The surface this nanobody covers on a rhodanese domain-containing protein from the bed bug, Cimex lectularius, is made up of two helical segments, a short strand and adjoining loops. All binding effects described here, like the structures behind them, come from computation and have not been measured.

Target sequence: MSFVKTVKTIVLLSFPKKISNLAVPRVAMKSSVIKPSVYSSVFLPTRSMAEGQKTKTVAIEELLALAEKMSDPSVNALIIDVREPNEISETGIIPGGVNIPLGTVKAAMELPPDEFLSKYGKKKPDLDTKIIVSCRSGKRSTDAYQCLEKLGYTNLLNYDGGWLGYDKYKKEKCS

Starting nanobody sequence: DVQLQASGGGSVQAGGSLRLSCVASQNIDSFDNIGWYRQVPGSQRERVALIVKDKLNYAGSVEGRFTISRDNAKNSIYLQMNNLKPEDSAVYYCRALLGRIYWGQGTQVTVSS

Residues are numbered sequentially along each chain, without an antibody numbering scheme. At the outset, the binder's Asp1 and Gln26 hydrogen-bond to target Ser89. In CDR3, Leu98 rests against target Ile88 and Ile93, while Gly99 and Ile101 form backbone-to-backbone hydrogen bonds with target Asn99 and Lys119, respectively. Each step mutates the best design so far, the baseline, and is compared with it.

## Step 1: Position 100

Mutating arginine 100 to glutamine in CDR3 gives a comparable predicted binder, and the baseline stands. The arginine lies against target Tyr120, with its positive charge close to that of Lys119. Neutral glutamine keeps the tyrosine contact and adds target Asn99, but the pose is different, and removing the like charge brings no net gain.

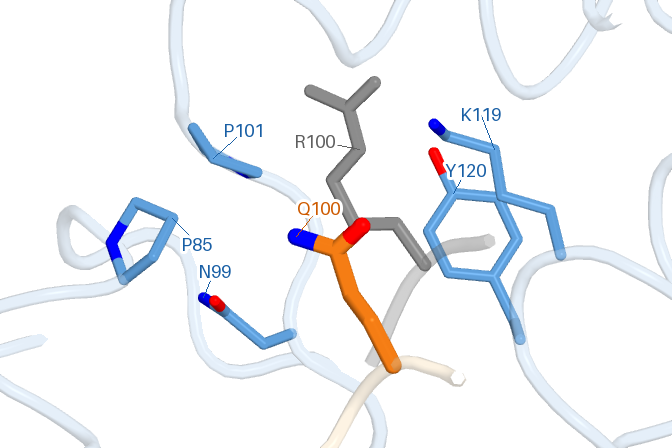
Arginine 100 (old side chain, gray) to glutamine (new, orange), with target Asn99, Lys119 and Tyr120 in blue. In every panel, a dashed line is a polar contact in that particular model; the description keeps to bonds found in a majority of the models.

## Step 2: Position 101

With isoleucine 101 to valine, also in CDR3, the design is a better predicted binder and becomes the baseline. Valine keeps the backbone bond and contact with target Lys119 but no longer reaches Gly121. The pose shifts, so the shorter side chain may let the loop settle more comfortably.

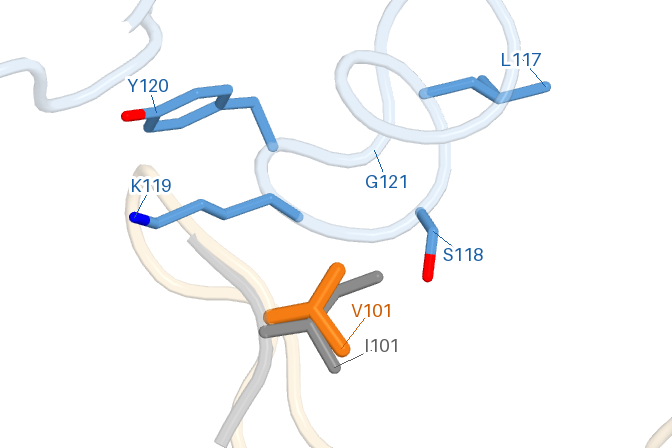
Isoleucine 101 to valine, beside target Lys119, Tyr120 and Gly121.

## Step 3: Positions 53 and 98

Lysine 53 to glutamate in CDR2 and leucine 98 to proline in CDR3 together make a far poorer predicted binder. No reliable placement on the target emerges. Lys53 has no stable contact in the baseline, whereas Leu98 touches target Ile88. Either the charge reversal or the loss of leucine could be responsible.

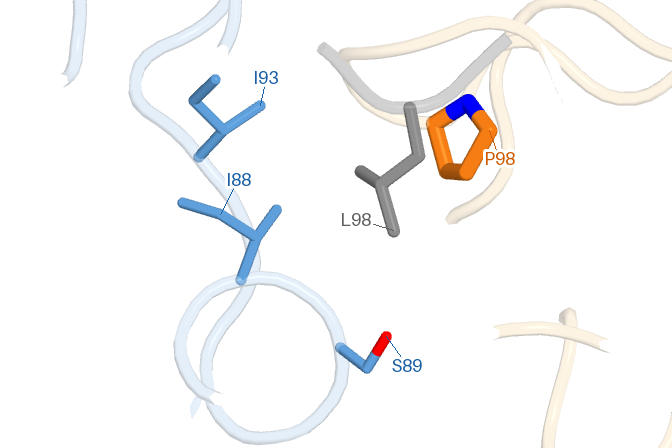
Leucine 98 to proline, overlaid on the baseline pose near target Ile88 and Ile93.

## Step 4: Positions 32 and 100

Aspartate 32 to tryptophan in CDR1, with arginine 100 to glutamine, yields neither a better nor a poorer predicted binder, and neither mutation is kept. Tryptophan rests on target Gly96, which aspartate only grazes. Glutamine hydrogen-bonds to the backbone of target Asn99 and stays against Tyr120. The pose shifts, however, and binder Asp1 loses its bond to target Ser89, perhaps offsetting these gains.

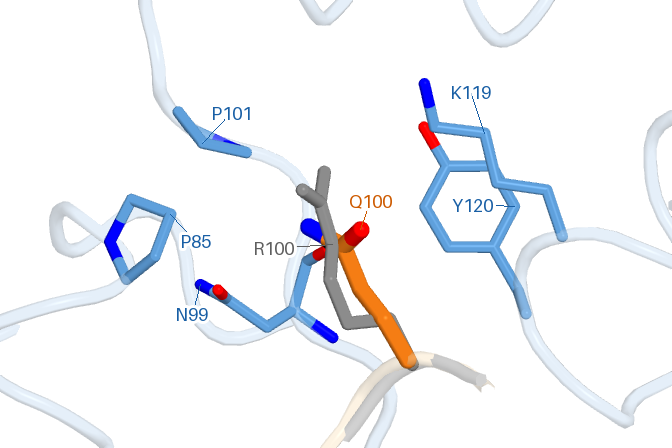
Arginine 100 to glutamine, among target Asn99, Lys119 and Tyr120.

## Step 5: Positions 56, 98 and 100

This step combines leucine 56 to isoleucine in CDR2, leucine 98 to proline and arginine 100 to glutamine. The result is a much poorer predicted binder, with an uncertain pose. Leu56 has no lasting target contact, and Gln100 is tolerated in earlier steps. Suspicion therefore falls on replacing Leu98, which sits against target Ile88, although that mutation is not tested alone.

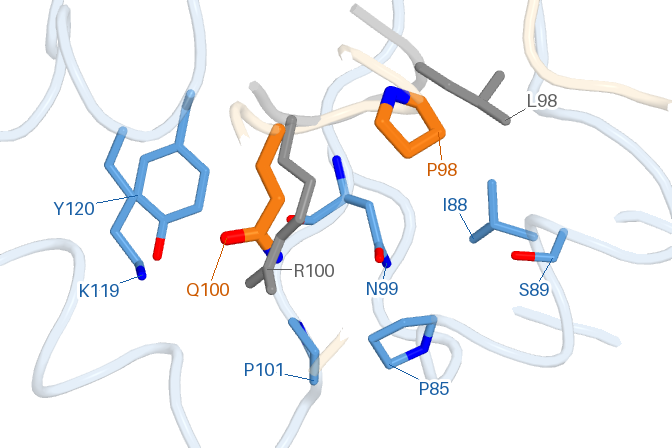
Arginine 100 to glutamine and leucine 98 to proline, near target Ile88, Asn99 and Tyr120.

## Step 6: Positions 30 and 31

In CDR1, serine 30 to asparagine and phenylalanine 31 to isoleucine produce a better predicted binder, and both enter the baseline. Where serine makes no stable contact, asparagine hydrogen-bonds to the backbone of target Ser89 and Glu90 and lies against Thr91 and Gly92. Its amide suits the exposed backbone at this helix end, and the gain comes despite losing the bond from binder Asp1 to Ser89. Position 31 has no steady contact with either residue, though an indirect contribution remains possible.

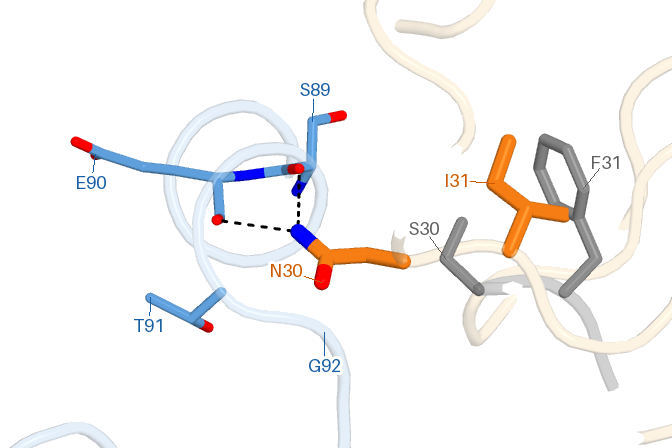
Serine 30 to asparagine and phenylalanine 31 to isoleucine, by target Ser89 through Gly92.

## Step 7: Positions 32, 98 and 100

Aspartate 32 to tryptophan, leucine 98 to proline and arginine 100 to glutamine are made together. The variant is a far better predicted binder and becomes the baseline. Unlike the unengaged aspartate, tryptophan spreads its broad ring over target Ile93, Pro95 and Gly96. Proline only brushes target Ile88 and Ile93, giving up leucine's firmer contact with Ile88. Glutamine removes the like charge near target Lys119, bonds to the Asn99 backbone and retains Tyr120.

Each mutation has appeared before without benefit, so their value seems to depend on context. The smaller, rigid proline may make room for tryptophan, or the altered CDR1 may position it better.

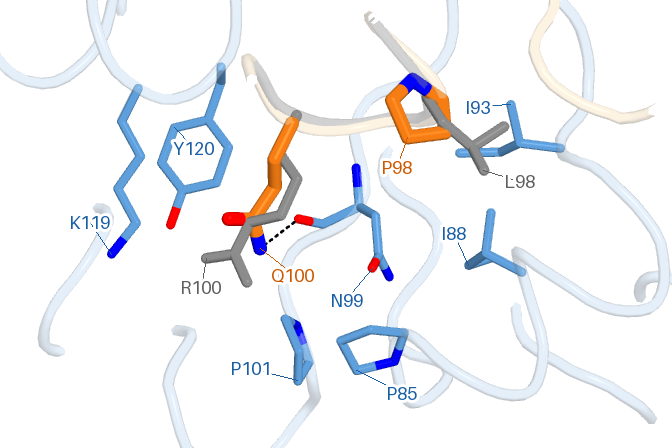
Arginine 100 to glutamine and leucine 98 to proline, with target Ile88, Ile93, Asn99 and Tyr120.

## Step 8: Position 32

Tryptophan 32 to methionine leaves a far poorer predicted binder. The contacts with target Ile93, Pro95 and Gly96 disappear, and methionine forms no lasting replacement. This single mutation shows how much the baseline relies on Trp32, and suggests that a flexible hydrophobic chain cannot stand in for a large, flat ring.

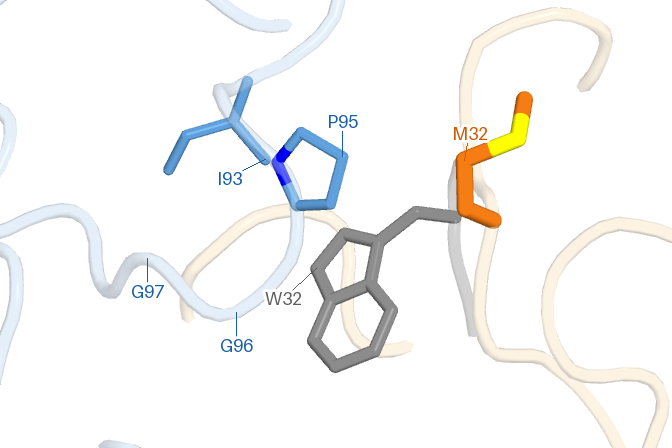
Tryptophan 32 to methionine, opposite target Ile93, Pro95 and Gly96.

## Step 9: Positions 32, 100 and 101

Reverting tryptophan 32 to aspartate, glutamine 100 to arginine and valine 101 to isoleucine makes a much poorer predicted binder, which cannot be placed with confidence. The reversions remove the ring covering target Pro95 and the amide bonded to the target Asn99 backbone. Given step 8, losing tryptophan may be explanation enough.

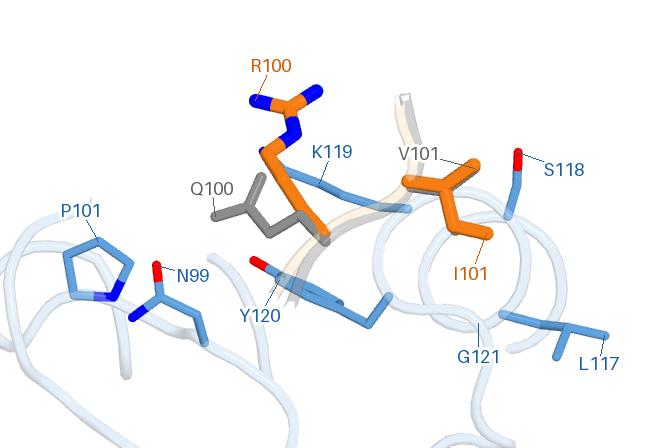
Valine 101 to isoleucine and glutamine 100 to arginine, overlaid on the baseline pose near target Asn99, Lys119 and Tyr120.

## Step 10: Positions 30, 32 and 100

A far poorer predicted binder also follows from asparagine 30 to serine, tryptophan 32 to aspartate and glutamine 100 to arginine. Its pose is unresolved. The side chains that engage target Ser89 through Gly92, the Pro95 loop and Asn99 all go at once, so their shares cannot be separated.

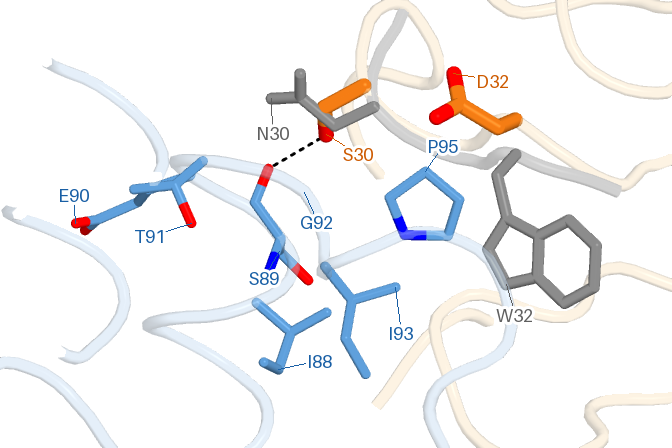
Asparagine 30 to serine and tryptophan 32 to aspartate, near target Ser89, Glu90, Ile93 and Pro95.

## Step 11: Positions 30, 97 and 101

With asparagine 30 to tyrosine, leucine 97 to phenylalanine and valine 101 to histidine, the design is a much poorer predicted binder. No dependable pose is found. In the baseline, Asn30 bonds to the target's helix end, Leu97 in CDR3 skims target Tyr120, and Val101 lies against Lys119 and Tyr120. Bulkier rings may crowd any of these sites.

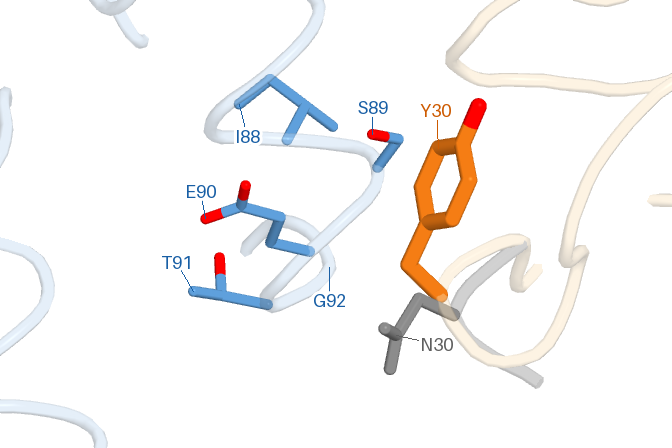
Asparagine 30 to tyrosine, overlaid on the baseline pose beside target Ser89 through Gly92.

## Step 12: Positions 26, 30 and 32

Three CDR1 mutations, glutamine 26 to glutamate, asparagine 30 to arginine and tryptophan 32 to tyrosine, give a far poorer predicted binder. Its placement is uncertain. Charged groups replace the neutral amides bonded to target Ser89 and Glu90, and a smaller ring replaces the one over Pro95. Tyrosine's own effect cannot be judged from this combination.

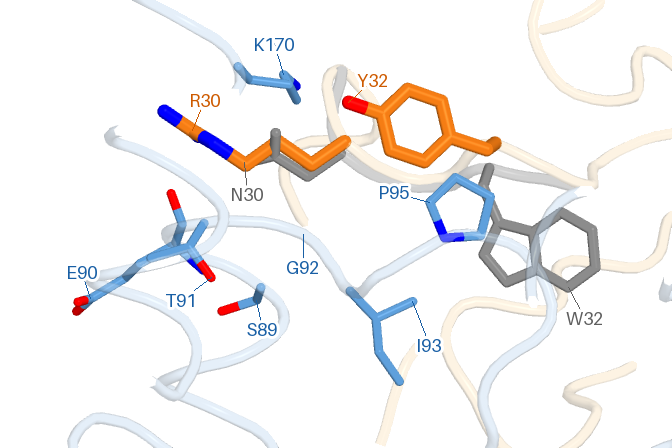
Asparagine 30 to arginine and tryptophan 32 to tyrosine, overlaid on the baseline pose near target Glu90, Ile93 and Pro95.

## Step 13: Positions 98 and 99

Proline 98 to tyrosine with glycine 99 to serine results in a much poorer predicted binder. Tyrosine finds no stable contact. Serine touches target Pro85 and hydrogen-bonds to Asn99, but glycine's backbone pairing with that residue is gone.

As the pose shifts, binder Trp32, Val52 and Lys53 gain contacts with target Gly97, Ser71 and Ala67, respectively. Meanwhile, binder Asn30 loses its bond to target Glu90, and binder Gln100 loses its Asn99 bond and Tyr120 contact. The new contacts apparently do not compensate.

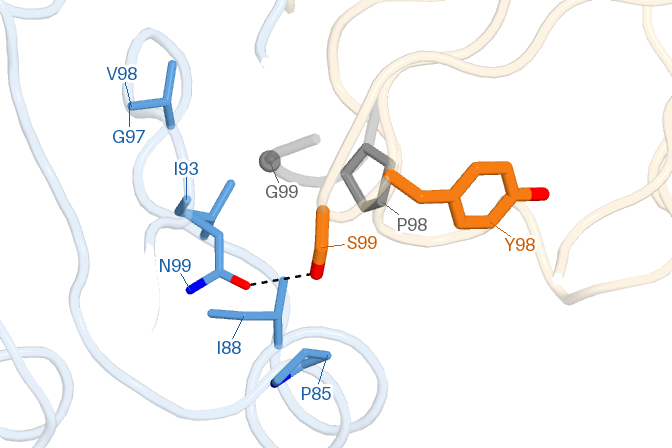
Glycine 99 to serine and proline 98 to tyrosine, near target Pro85, Ile88 and Asn99.

## Step 14: Positions 98 and 101

The variant carrying proline 98 to lysine and valine 101 to isoleucine is a far poorer predicted binder, without a reliable pose. Lysine would bring a charge near hydrophobic target Ile88 and Ile93 while removing proline's rigidity. Isoleucine, already less favored in step 2, may add to the cost.

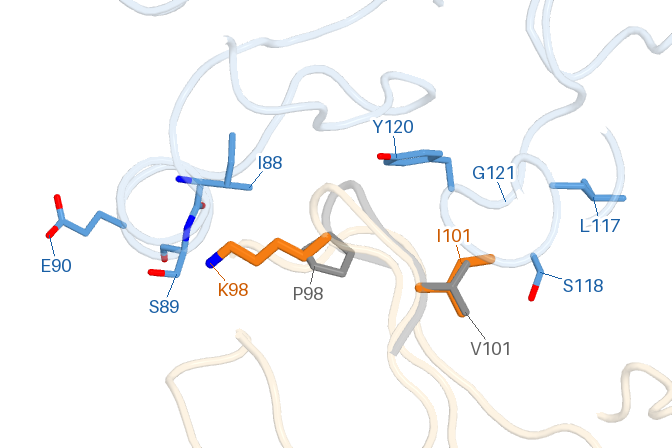
Valine 101 to isoleucine and proline 98 to lysine, overlaid on the baseline pose near target Ile88, Tyr120 and Gly121.

## Step 15: Positions 30, 97 and 98

Asparagine 30 to aspartate, leucine 97 to isoleucine and proline 98 to glutamine make a much poorer predicted binder. The pose again remains undetermined. Aspartate cannot donate side-chain hydrogen bonds to the backbone of target Ser89 and Glu90, a plausible cause, though the CDR3 mutations could also disturb their loop.

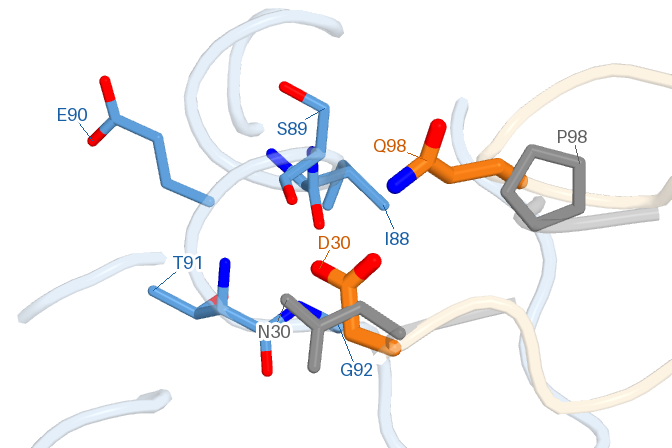
Asparagine 30 to aspartate and proline 98 to glutamine, overlaid on the baseline pose near target Ile88, Ser89 and Glu90.

## Step 16: Position 99

Glycine 99 to arginine alone gives a far poorer predicted binder, for which no trustworthy placement is found. Glycine pairs its backbone with target Asn99, and this close approach probably leaves little room for a long, charged side chain.

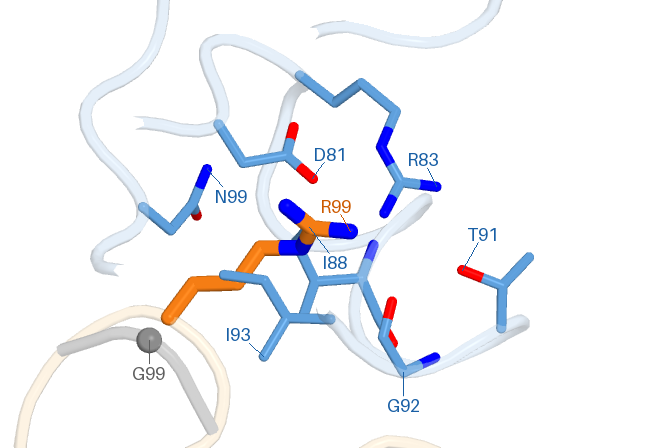
Glycine 99 to arginine, overlaid on the baseline pose among target Arg83, Ile88, Ile93 and Asn99.

## The design and its target

The best design overall is that of step 7, a far better predicted binder than the starting nanobody, with a confidently modelled interface. It carries the mutations to Asn30, Ile31, Trp32, Pro98, Gln100 and Val101.

Final sequence: DVQLQASGGGSVQAGGSLRLSCVASQNIDNIWNIGWYRQVPGSQRERVALIVKDKLNYAGSVEGRFTISRDNAKNSIYLQMNNLKPEDSAVYYCRALPGQVYWGQGTQVTVSS

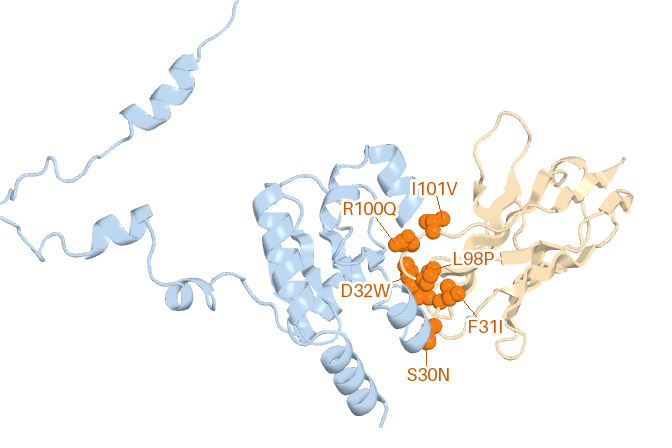
The final complex, with the target pale blue, the binder pale orange and side chains that differ from the start as orange spheres.

In CDR1, the predictions favor a large aromatic ring, tryptophan, at position 32 over target Ile93, Pro95 and Gly96, with Lys53 of CDR2 also touching Pro95. They favor neutral amides at binder positions 26 and 30, bonding to target Ser89 and to the Ser89 and Glu90 backbone, respectively.

In CDR3, they favor glycine at position 99 and compact valine at 101, whose backbones pair with target Asn99 and Lys119. Glutamine at 100, spanning target Asn99 and Tyr120, and proline at 98 are favored only in combination with the altered CDR1.

The clearest things to avoid are methionine at binder position 32 and arginine at 99, each very costly on its own in the predictions. Charge or bulk at 30 and long side chains in place of Pro98 also look unfavorable, although that evidence comes only from combined mutations.